# Reshaping an antibody against a PEP-utilising enzyme mobile domain

The target is a PEP-utilising enzyme mobile domain-containing protein from Actinomycetes.

Target sequence: MSDSSAVADLAGTPGSLGRASGPARVVHGPDDFARVLPGDVLVCRFTEPAWTALFGVVAAVVTETGGVLSHAAIVAREYGIPAVLAVSGAMTTLRDGETVTVDGGAGRVAA

Starting antibody Fv, numbered sequentially along each chain: VH: EVQLVQSGAEVKKPGASVKVSCKASGYTFTSSDMHWVRQAPGQGLEWIGYIETSYGDPTYARKFQGRVTMTADTSTSTVYMELSSLRSEDTAVYYCARYVLENFQLKSYWGQGTLVTVSS VL: DVQVTQSPSSLSASVGDRVTITCRSSQSLSLSILIKLISWYLHKPGKAPQLLIYEGSNRASGVPDRFSGSGSGTDFTLTISSLQPEDFATYYCQQTLNGRLTFGQGTKVEIK

Predicted starting complex, target first:
């Protein structure tokens, strides 16, 4: 029963306060933007200005790099959604479509 | 209490290197990046770069690319900034800084500064 | 890197004056109506710099409400509504586009 591969608890840098849950959406670049649905948790390496529109529909953001002054953190704070940055291995550990919980205040991501 | 304590003043000759340390305490070291900023005498603030402390991945300002190396040691909660091929214009006070989200507001914490003097 | 230029380079003012400092960037720092990639700092000799305003108009923790930031696109303003004795300092704007931080050249605010 229950093992570490079925439950992830990842740590990173708090980027934007709040807590939210939703399906992980692993996005490698613009070719994946169409896969992002309202309420998803955006999981990516980093974000850039072209990604800003996604913040209007996602429930939370998880990035593998960046800090509180990164584009992802700044935009997440302006949209009022939780974000955790610098989460090592997030794109490979979090399975696309699995429900994850993002705690932006604690800097934690649980699946 | 959050503290960033930097290494002491350094005097170097042109062409040498300097390595400045910044020891962090009072928070989880890997929870924030570390930035480096300098100010030469009579000049403004100049950003040098930052390092992601969990990965050890630096980003450098274009002006310093090729001369600066930043590293992080998580076992000692210390960030290092090394500047090579020193010139007299590298004489400056060097600061480490972190930014953190506290109660929905950003706050910055700064080291006390390290004076590096480059003279022959 | 994106360049930012401050105006004026220095100014003289009295306690109680309204002070306005501008910052112009070589590139738009507005990602959207809400998102401004500019910060403002205060710096006094012998002390570390202090973050005042981030993301265009948000006051950093502990910063009094006499400090405000405004602007969009390439033009941004720091306003001190009623200058206090502790406000004589050098002020810097800083852009944060693409995770790279660039300071303006500074504005020295001196007592008249």
């Amino acid at each position: 029963m229950s093992d570490s591969s079925a439950v992830a608890d990842l740590a990173g840098t708090p980027g934007s306060l709040g807590r939210a849950s939703g399906p992980a959406r692993v996005v490698h670049g613009p070719d994946d933007f169409a896969r992002v649905l309202p309420g998803d948790v955006l999981v990516c390496r980093f974000t850039e200005p072209a990604w800003t529109a996604l913040f209007g529909v996602v429930a939370a953001v998880v990035t593998e790099t960046g800090g509180v002054l990164s584009h992802a953190a700044i935009v997440a704070r302006e949209y009022g959604i939780p974000a955790v940055l610098a989460v090592s291995g997030a794109m490979t550990t979090l399975r696309d479509g699995e429900t994850v919980t993002v705690d932006g205040g604690a800097g934690r991501v649980a699946a | 209490e959050v503290q960033l304590v930097q290494s002491g003043a350094e005097v170097k000759k042109p062409g040498a290197s300097v390595k400045v340390s910044c020891k962090a305490s009072g928070y989880t070291f890997t929870s924030s990046d570390m930035h480096w900023v300098r100010q030469a005498p009579g000049q403004g603030l100049e950003w040098i770069g930052y390092i992601e402390t969990s990965y050890g991945d630096p980003t450098y300002a274009r002006k310093f690319q090729g001369r600066v190396t930043m590293t992080a040691d998580t076992s000692t909660s210390t960030v290092y900034m090394e500047l090579s091929s020193l010139r007299s214009e590298d004489t400056a006070v060097y600061y480490c800084a972190r930014y953190v989200l506290e109660n929905f507001q950003l706050k910055s914490y700064w080291g006390q500064g390290t004076l590096v003097t480059v003279s022959s | 890197d994106v360049q930012v230029t401050q105006s004026p380079s220095s100014l003289s003012a009295s306690v109680g004056d309204r002070v306005t400092i501008t910052c112009r960037s070589s590139q738009s720092l507005s990602l959207s109506i809400l998102i401004k990639l500019i910060s403002w700092y205060l710096h006094k000799p012998g002390k570390a710099p202090q973050l005042l305003i981030y993301e265009g108009s948000n006051r950093a923790s502990g910063v009094p409400d006499r400090f405000s930031g405004s602007g969009s696109g390439t033009d941004f303003t720091l306003t001190i509504s009623s200058l206090q004795p502790e406000d004589f300092a050098t002020y810097y704007c800083q852009q944060t586009l693409n995770g790279r931080l660039t300071f303006g050249q500074g504005t020295k605010v001196e007592i008249k």

Every structure and binding outcome here is predicted by computation, and none is measured.

## 1. What do heavy F104I, light L37Y and light E55L do together?

They are predicted to destabilize the complex severely. In the starting design, our parent until a mutant improves on it, heavy Phe104 meets target Leu17, light Leu37 meets target Ile74, and light Glu55 forms a salt bridge with target Arg77. Leucine cannot keep that bridge, but the mutant has no reliable placement, and no single substitution can be blamed.

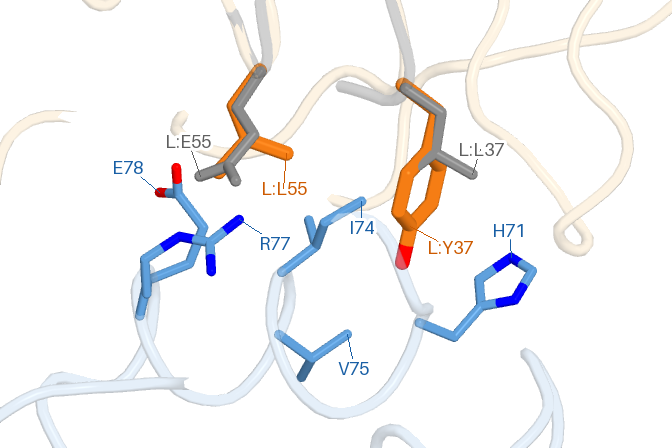
Light E55L and L37Y are overlaid on the parent's pose near target Ile74, Arg77 and Glu78, with old side chains gray, new ones orange and target residues blue. These views use one predicted model apiece and draw its polar contacts as dashes; the description keeps to bonds found in a majority of the models.

## 2. How does heavy L101M fare?

It is a poorer predicted binder. Leucine lies against target Ser16, Leu17 and Arg77, whereas methionine keeps only Arg77, which heavy Leu106 no longer reaches. Both are hydrophobic, so leucine's branched shape probably matters.

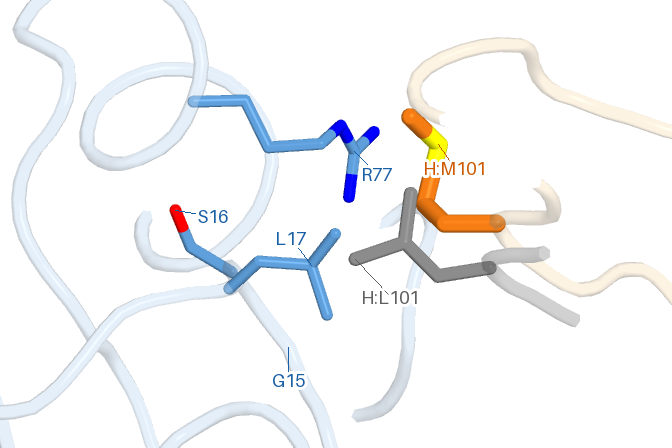
Heavy L101M is shown beside target Ser16, Leu17 and Arg77.

## 3. What happens when heavy Y55A removes a ring?

Predicted binding is essentially unchanged, and the parent stays. Tyrosine rests on target Glu64, Thr65 and Ser88, while alanine makes no lasting contact. A visible contact can apparently contribute little.

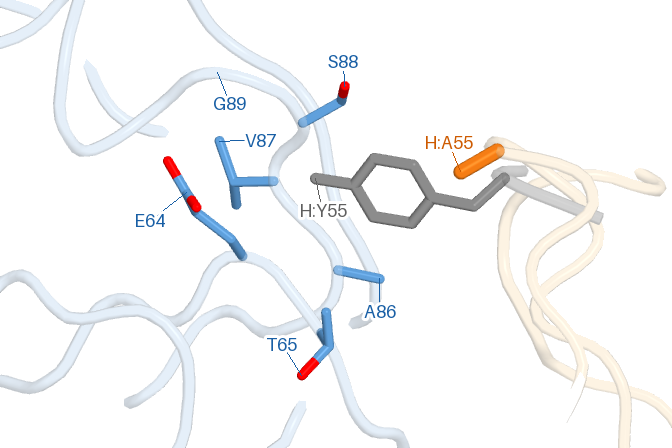
Heavy Y55A appears near target Glu64, Thr65 and Ser88.

## 4. What about heavy E52R, heavy L106N and light N98E?

This is a far poorer predicted binder, with an uncertain position. In the parent, heavy Glu52 hydrogen-bonds to the backbone of target Gly66, heavy Leu106 covers target Val68 and Arg77, and light Asn98 grazes target Pro49. Altered charge or lost hydrophobic surface could each be responsible.

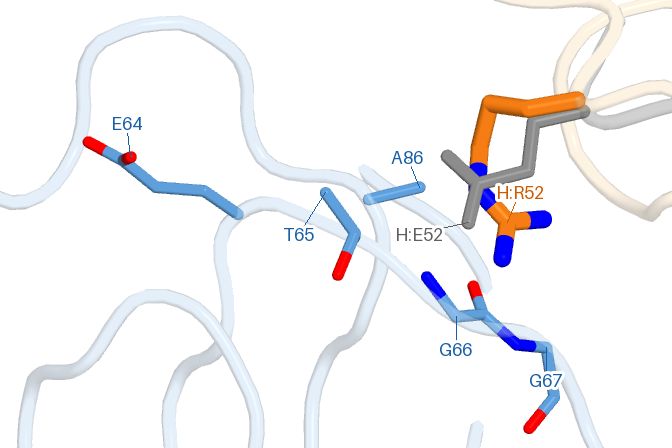
Heavy E52R is overlaid on the parent's pose near target Thr65 and Gly66.

## 5. How does heavy D33F affect the complex?

It is predicted to destabilize it greatly. Aspartate, in CDR-H1, hydrogen-bonds to the backbone of target Gly67. Phenylalanine is bulkier and cannot make that bond, though without a dependable pose we cannot separate those effects.

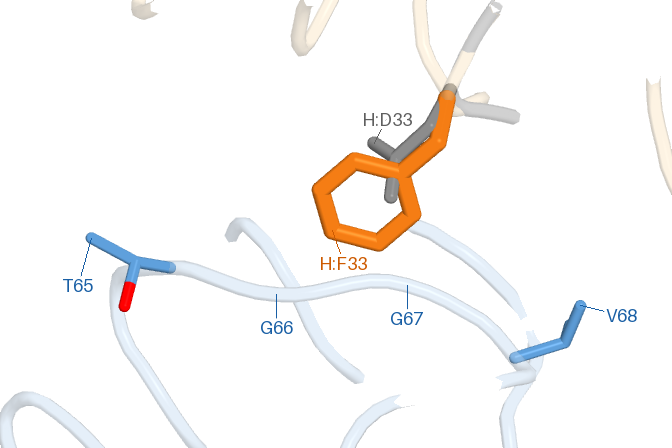
Heavy D33F is laid onto the parent's pose beside target Gly66, Gly67 and Val68.

## 6. Where do heavy H35L, heavy E52Y and light L97Y lead?

They give a much poorer predicted binder. Heavy His35 only brushes target Leu69 in the parent, as light Leu97 does target Pro49, while heavy Glu52 engages target Thr65 and Gly66. A ring might crowd that loop, but the mutant's placement is too uncertain to tell.

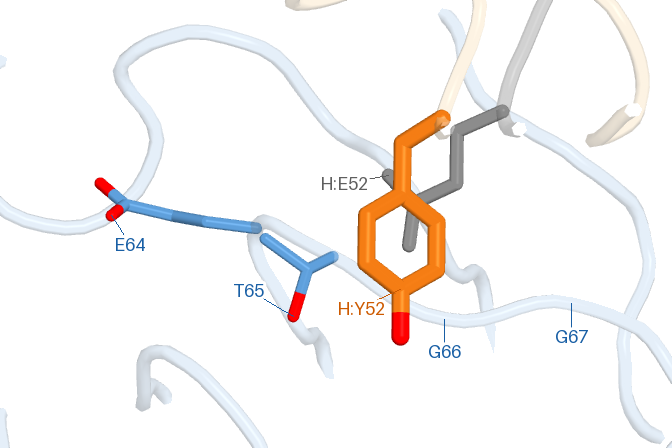
Heavy E52Y is shown with target Glu64 through Gly67.

## 7. What follows from heavy L101Y, light E55T and light T96S?

Strong destabilization is predicted, with no trustworthy arrangement of the complex. Heavy Leu101 and light Glu55 both contact target Arg77 in the parent, while light Thr96 skims target Ile74. Replacing two of that arginine's partners at once is plausibly costly.

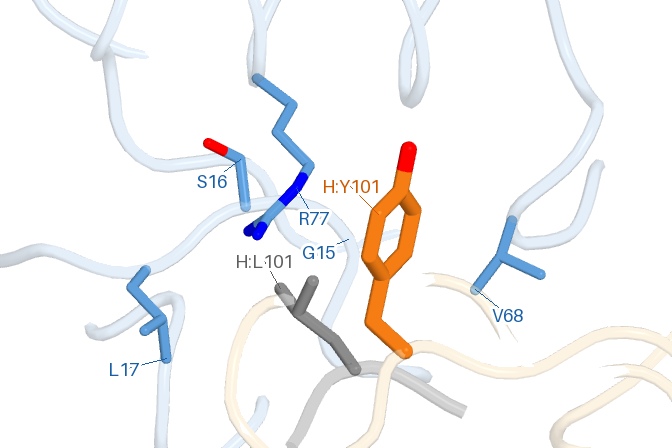
Heavy L101Y appears among target Ser16, Leu17, Val68 and Arg77.

## 8. How do heavy S31G, light L97Y and light N98F fare?

They are predicted to stabilize the complex, and this mutant becomes the parent. Heavy Gly31 keeps serine's hydrogen bond to target Thr13, which uses the antibody's backbone. Light Tyr97, like leucine, only grazes target Pro49, but light Phe98 settles against that proline where asparagine hardly reached.

Aromatic rings pair well with proline, a plausible explanation, although the substitutions are not separated. The gain comes despite heavy Glu52 losing its bond to target Gly66, heavy Tyr55 leaving target Ser88, and light Leu31 leaving target Pro49.

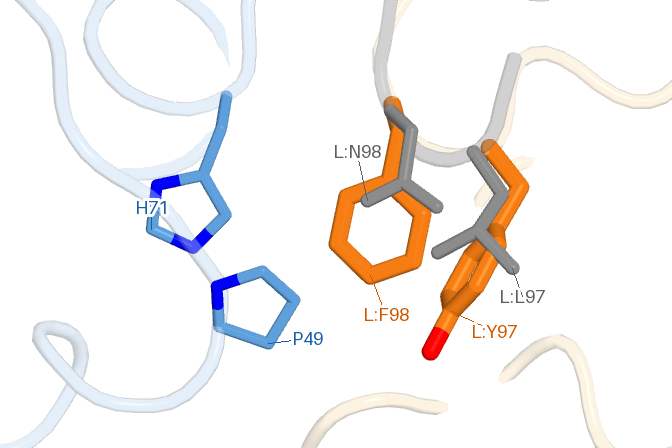
Light N98F and L97Y are shown near target Pro49 and His71.

## 9. What if heavy G56D, light F98D and light G99E add negative charge?

The result is a poorer predicted binder. Light Asp98 gives up the ring's contact with target Pro49, and light Glu99 loses glycine's faint touch on target Leu69. Heavy position 56 has no stable contact either way. New contacts elsewhere, including heavy Tyr99 with target Val68, apparently fail to compensate.

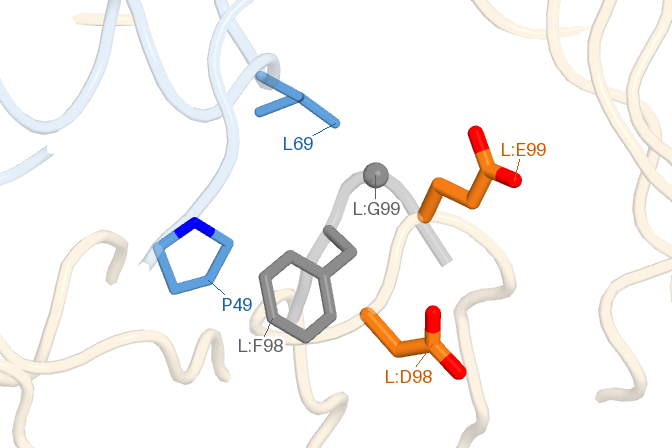
Light F98D and G99E appear beside target Pro49 and Leu69.

## 10. What does light E55R do alone?

It is predicted to destabilize the complex sharply, leaving the pose unresolved. Glutamate touches target Ile74 and pairs with target Arg77, but also lies near the like-charged target Glu78. Arginine could in principle suit Glu78, so the result suggests that complementing Arg77 matters more.

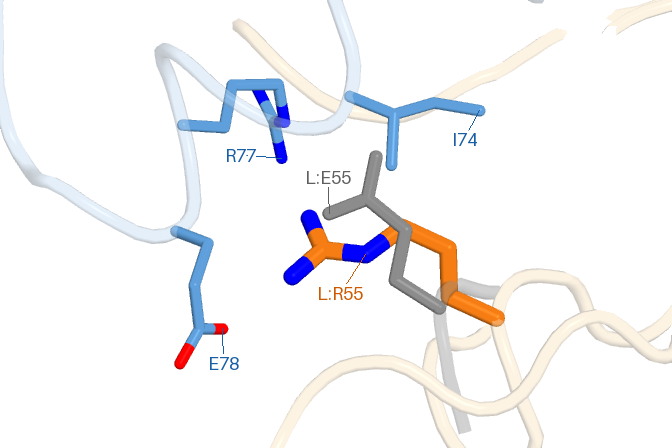
Light E55R is shown with target Ile74, Arg77 and Glu78.

## 11. And heavy Y99G?

This mutant is a far poorer predicted binder and cannot be placed reliably. The CDR-H3 tyrosine lies against target Leu69. Glycine removes that hydrophobic surface and may also loosen the loop.

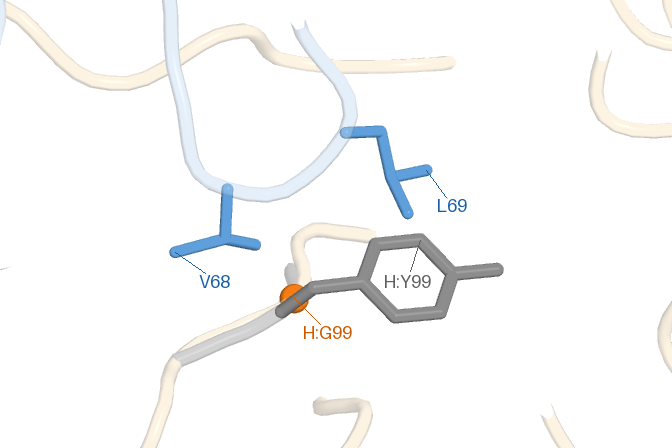
Heavy Y99G appears next to target Val68 and Leu69.

## 12. What comes of heavy V100D, light I35F and light F98D?

Together they are predicted to destabilize the complex. In the parent, heavy Val100 brushes target Val68, light Ile35 meets target Val75 and Glu78, and light Phe98 meets target Pro49. None of the replacements holds a contact, and heavy Asp57 loses a salt bridge with target Arg45. Light Tyr97 gains contact with Pro49, but such gains seem insufficient.

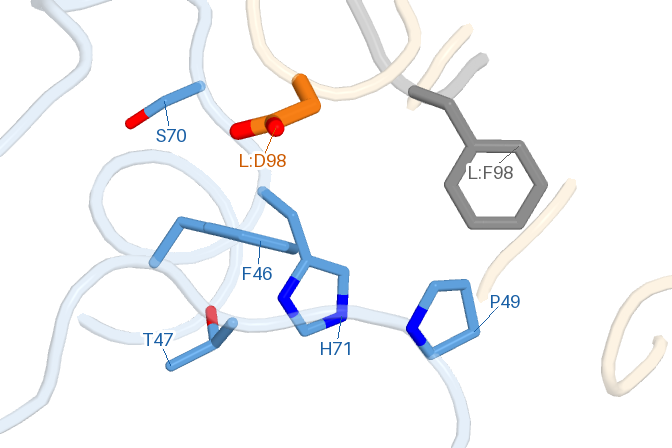
Light F98D is shown near target Pro49, Ser70 and His71.

## 13. What happens when heavy Y55W enlarges the ring?

Predicted stability stays about level, so tyrosine is retained. Tryptophan keeps the contact with target Thr65, reaches Ser88, and hydrogen-bonds to the backbone of Glu64, which tyrosine simply leans on. With alanine also neutral, this position appears tolerant.

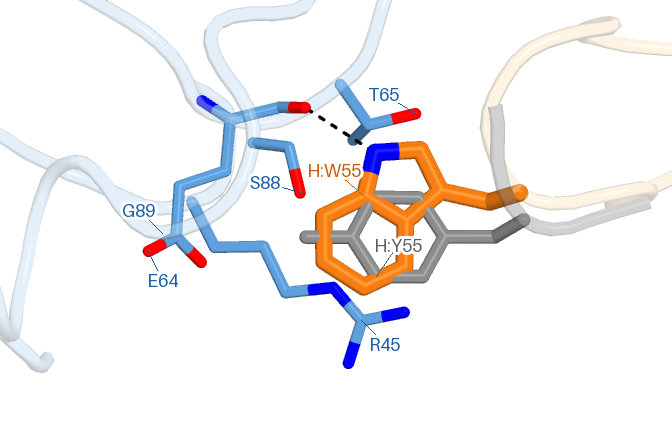
Heavy Y55W appears with target Glu64, Thr65 and Ser88.

## 14. How does heavy D33A compare with the parent?

It is a much poorer predicted binder. The hydrogen bond to target Gly67 disappears, the antibody shifts, and heavy Leu101 loses target Gly15. Since small alanine and large phenylalanine both do badly, the missing carboxylate is a likelier cause than crowding alone.

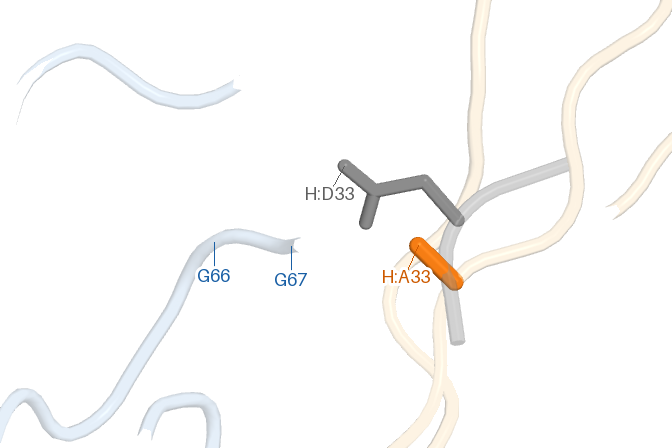
Heavy D33A is shown beside target Gly66 and Gly67.

## 15. What about heavy S32K, heavy F104M and light I35L?

These are predicted to destabilize the complex. Heavy Lys32 grazes target Thr13 as serine does, and heavy Met104 keeps phenylalanine's contact with target Leu17. Light Leu35 retains target Glu78 but loses Val75. Such small contact changes do not clearly explain the outcome.

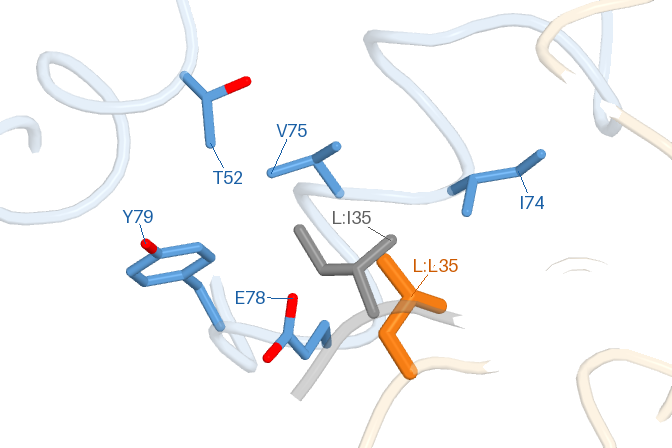
Light I35L appears near target Val75, Glu78 and Tyr79.

## 16. What does light Y97N do?

It gives a better predicted binder, which becomes the parent. Tyrosine scarcely reaches target Pro49, and asparagine makes no persistent contact. The gains lie elsewhere: light Phe98 reaches target Ser70, light Leu34 meets target Glu78, and heavy Leu101 adds target Pro14. Perhaps removing a bulky ring lets the loops sit closer.

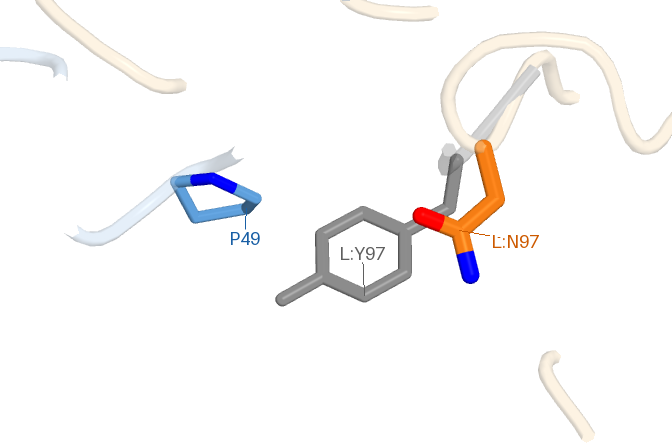
Light Y97N is shown with target Pro49.

## 17. Where do heavy E52S, light S32R and light T96L lead?

They are predicted to destabilize the complex greatly. Heavy Ser52 trades glutamate's contact with target Thr65 for a faint one with Ala86, and light Arg32 loses serine's hydrogen bond to target Glu78. Light Leu96 presses on target Ser70, where threonine only skims Leu69 and Ile74.

The antibody shifts, and although light Lys36 gains a salt bridge with target Glu78, heavy Leu101 loses target Pro14, Ser16 and Leu17. The losses probably outweigh the new contacts.

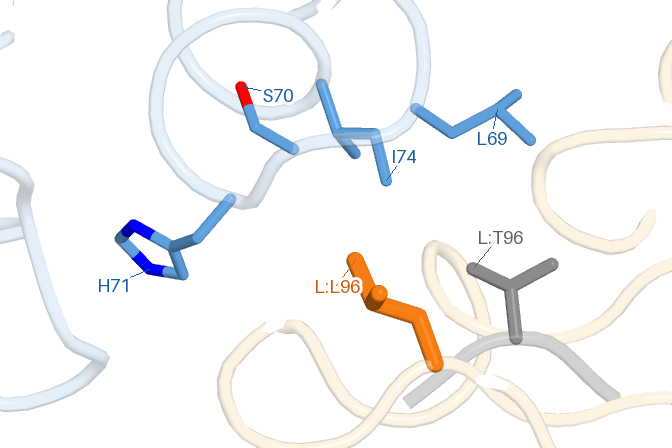
Light T96L appears among target Leu69, Ser70, His71 and Ile74.

## What does this target want from a binder?

The best design is mutant 16, carrying heavy S31G, light L97N and light N98F relative to the start. It is a far better predicted binder than the starting antibody, with an interface modelled at moderate confidence.

Final sequence: VH: EVQLVQSGAEVKKPGASVKVSCKASGYTFTGSDMHWVRQAPGQGLEWIGYIETSYGDPTYARKFQGRVTMTADTSTSTVYMELSSLRSEDTAVYYCARYVLENFQLKSYWGQGTLVTVSS VL: DVQVTQSPSSLSASVGDRVTITCRSSQSLSLSILIKLISWYLHKPGKAPQLLIYEGSNRASGVPDRFSGSGSGTDFTLTISSLQPEDFATYYCQQTNFGRLTFGQGTKVEIK

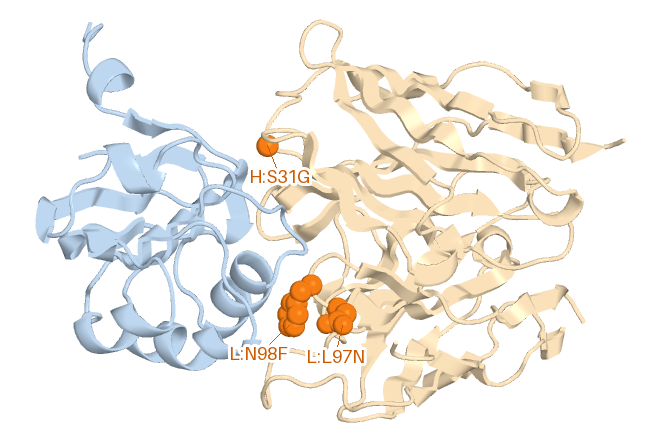
The final complex shows the target in pale blue, the antibody in pale orange and the changed side chains as orange spheres.

The predictions favor two well-placed carboxylates: heavy Asp33 at the backbone of target Gly67, and light Glu55 opposite target Arg77. They also favor aromatic heavy Tyr99 against target Leu69, and branched heavy Leu101 along target Pro14 to Leu17. Single substitutions support all four.

In CDR-L3, they favor small, polar Asn97 over tyrosine, beside an aromatic Phe98 that covers target Pro49, Ser70, His71 and Ile74. The case for that ring rests on combined substitutions, as does the case for keeping heavy Glu52, Phe104 and Leu106 and light Ser32, Ile35 and Leu37. Heavy position 55 accepts both small and large side chains.

The predictions argue against removing either carboxylate, reversing the charge facing target Arg77, stripping the ring from heavy position 99, or loading light positions 98 and 99 with acids.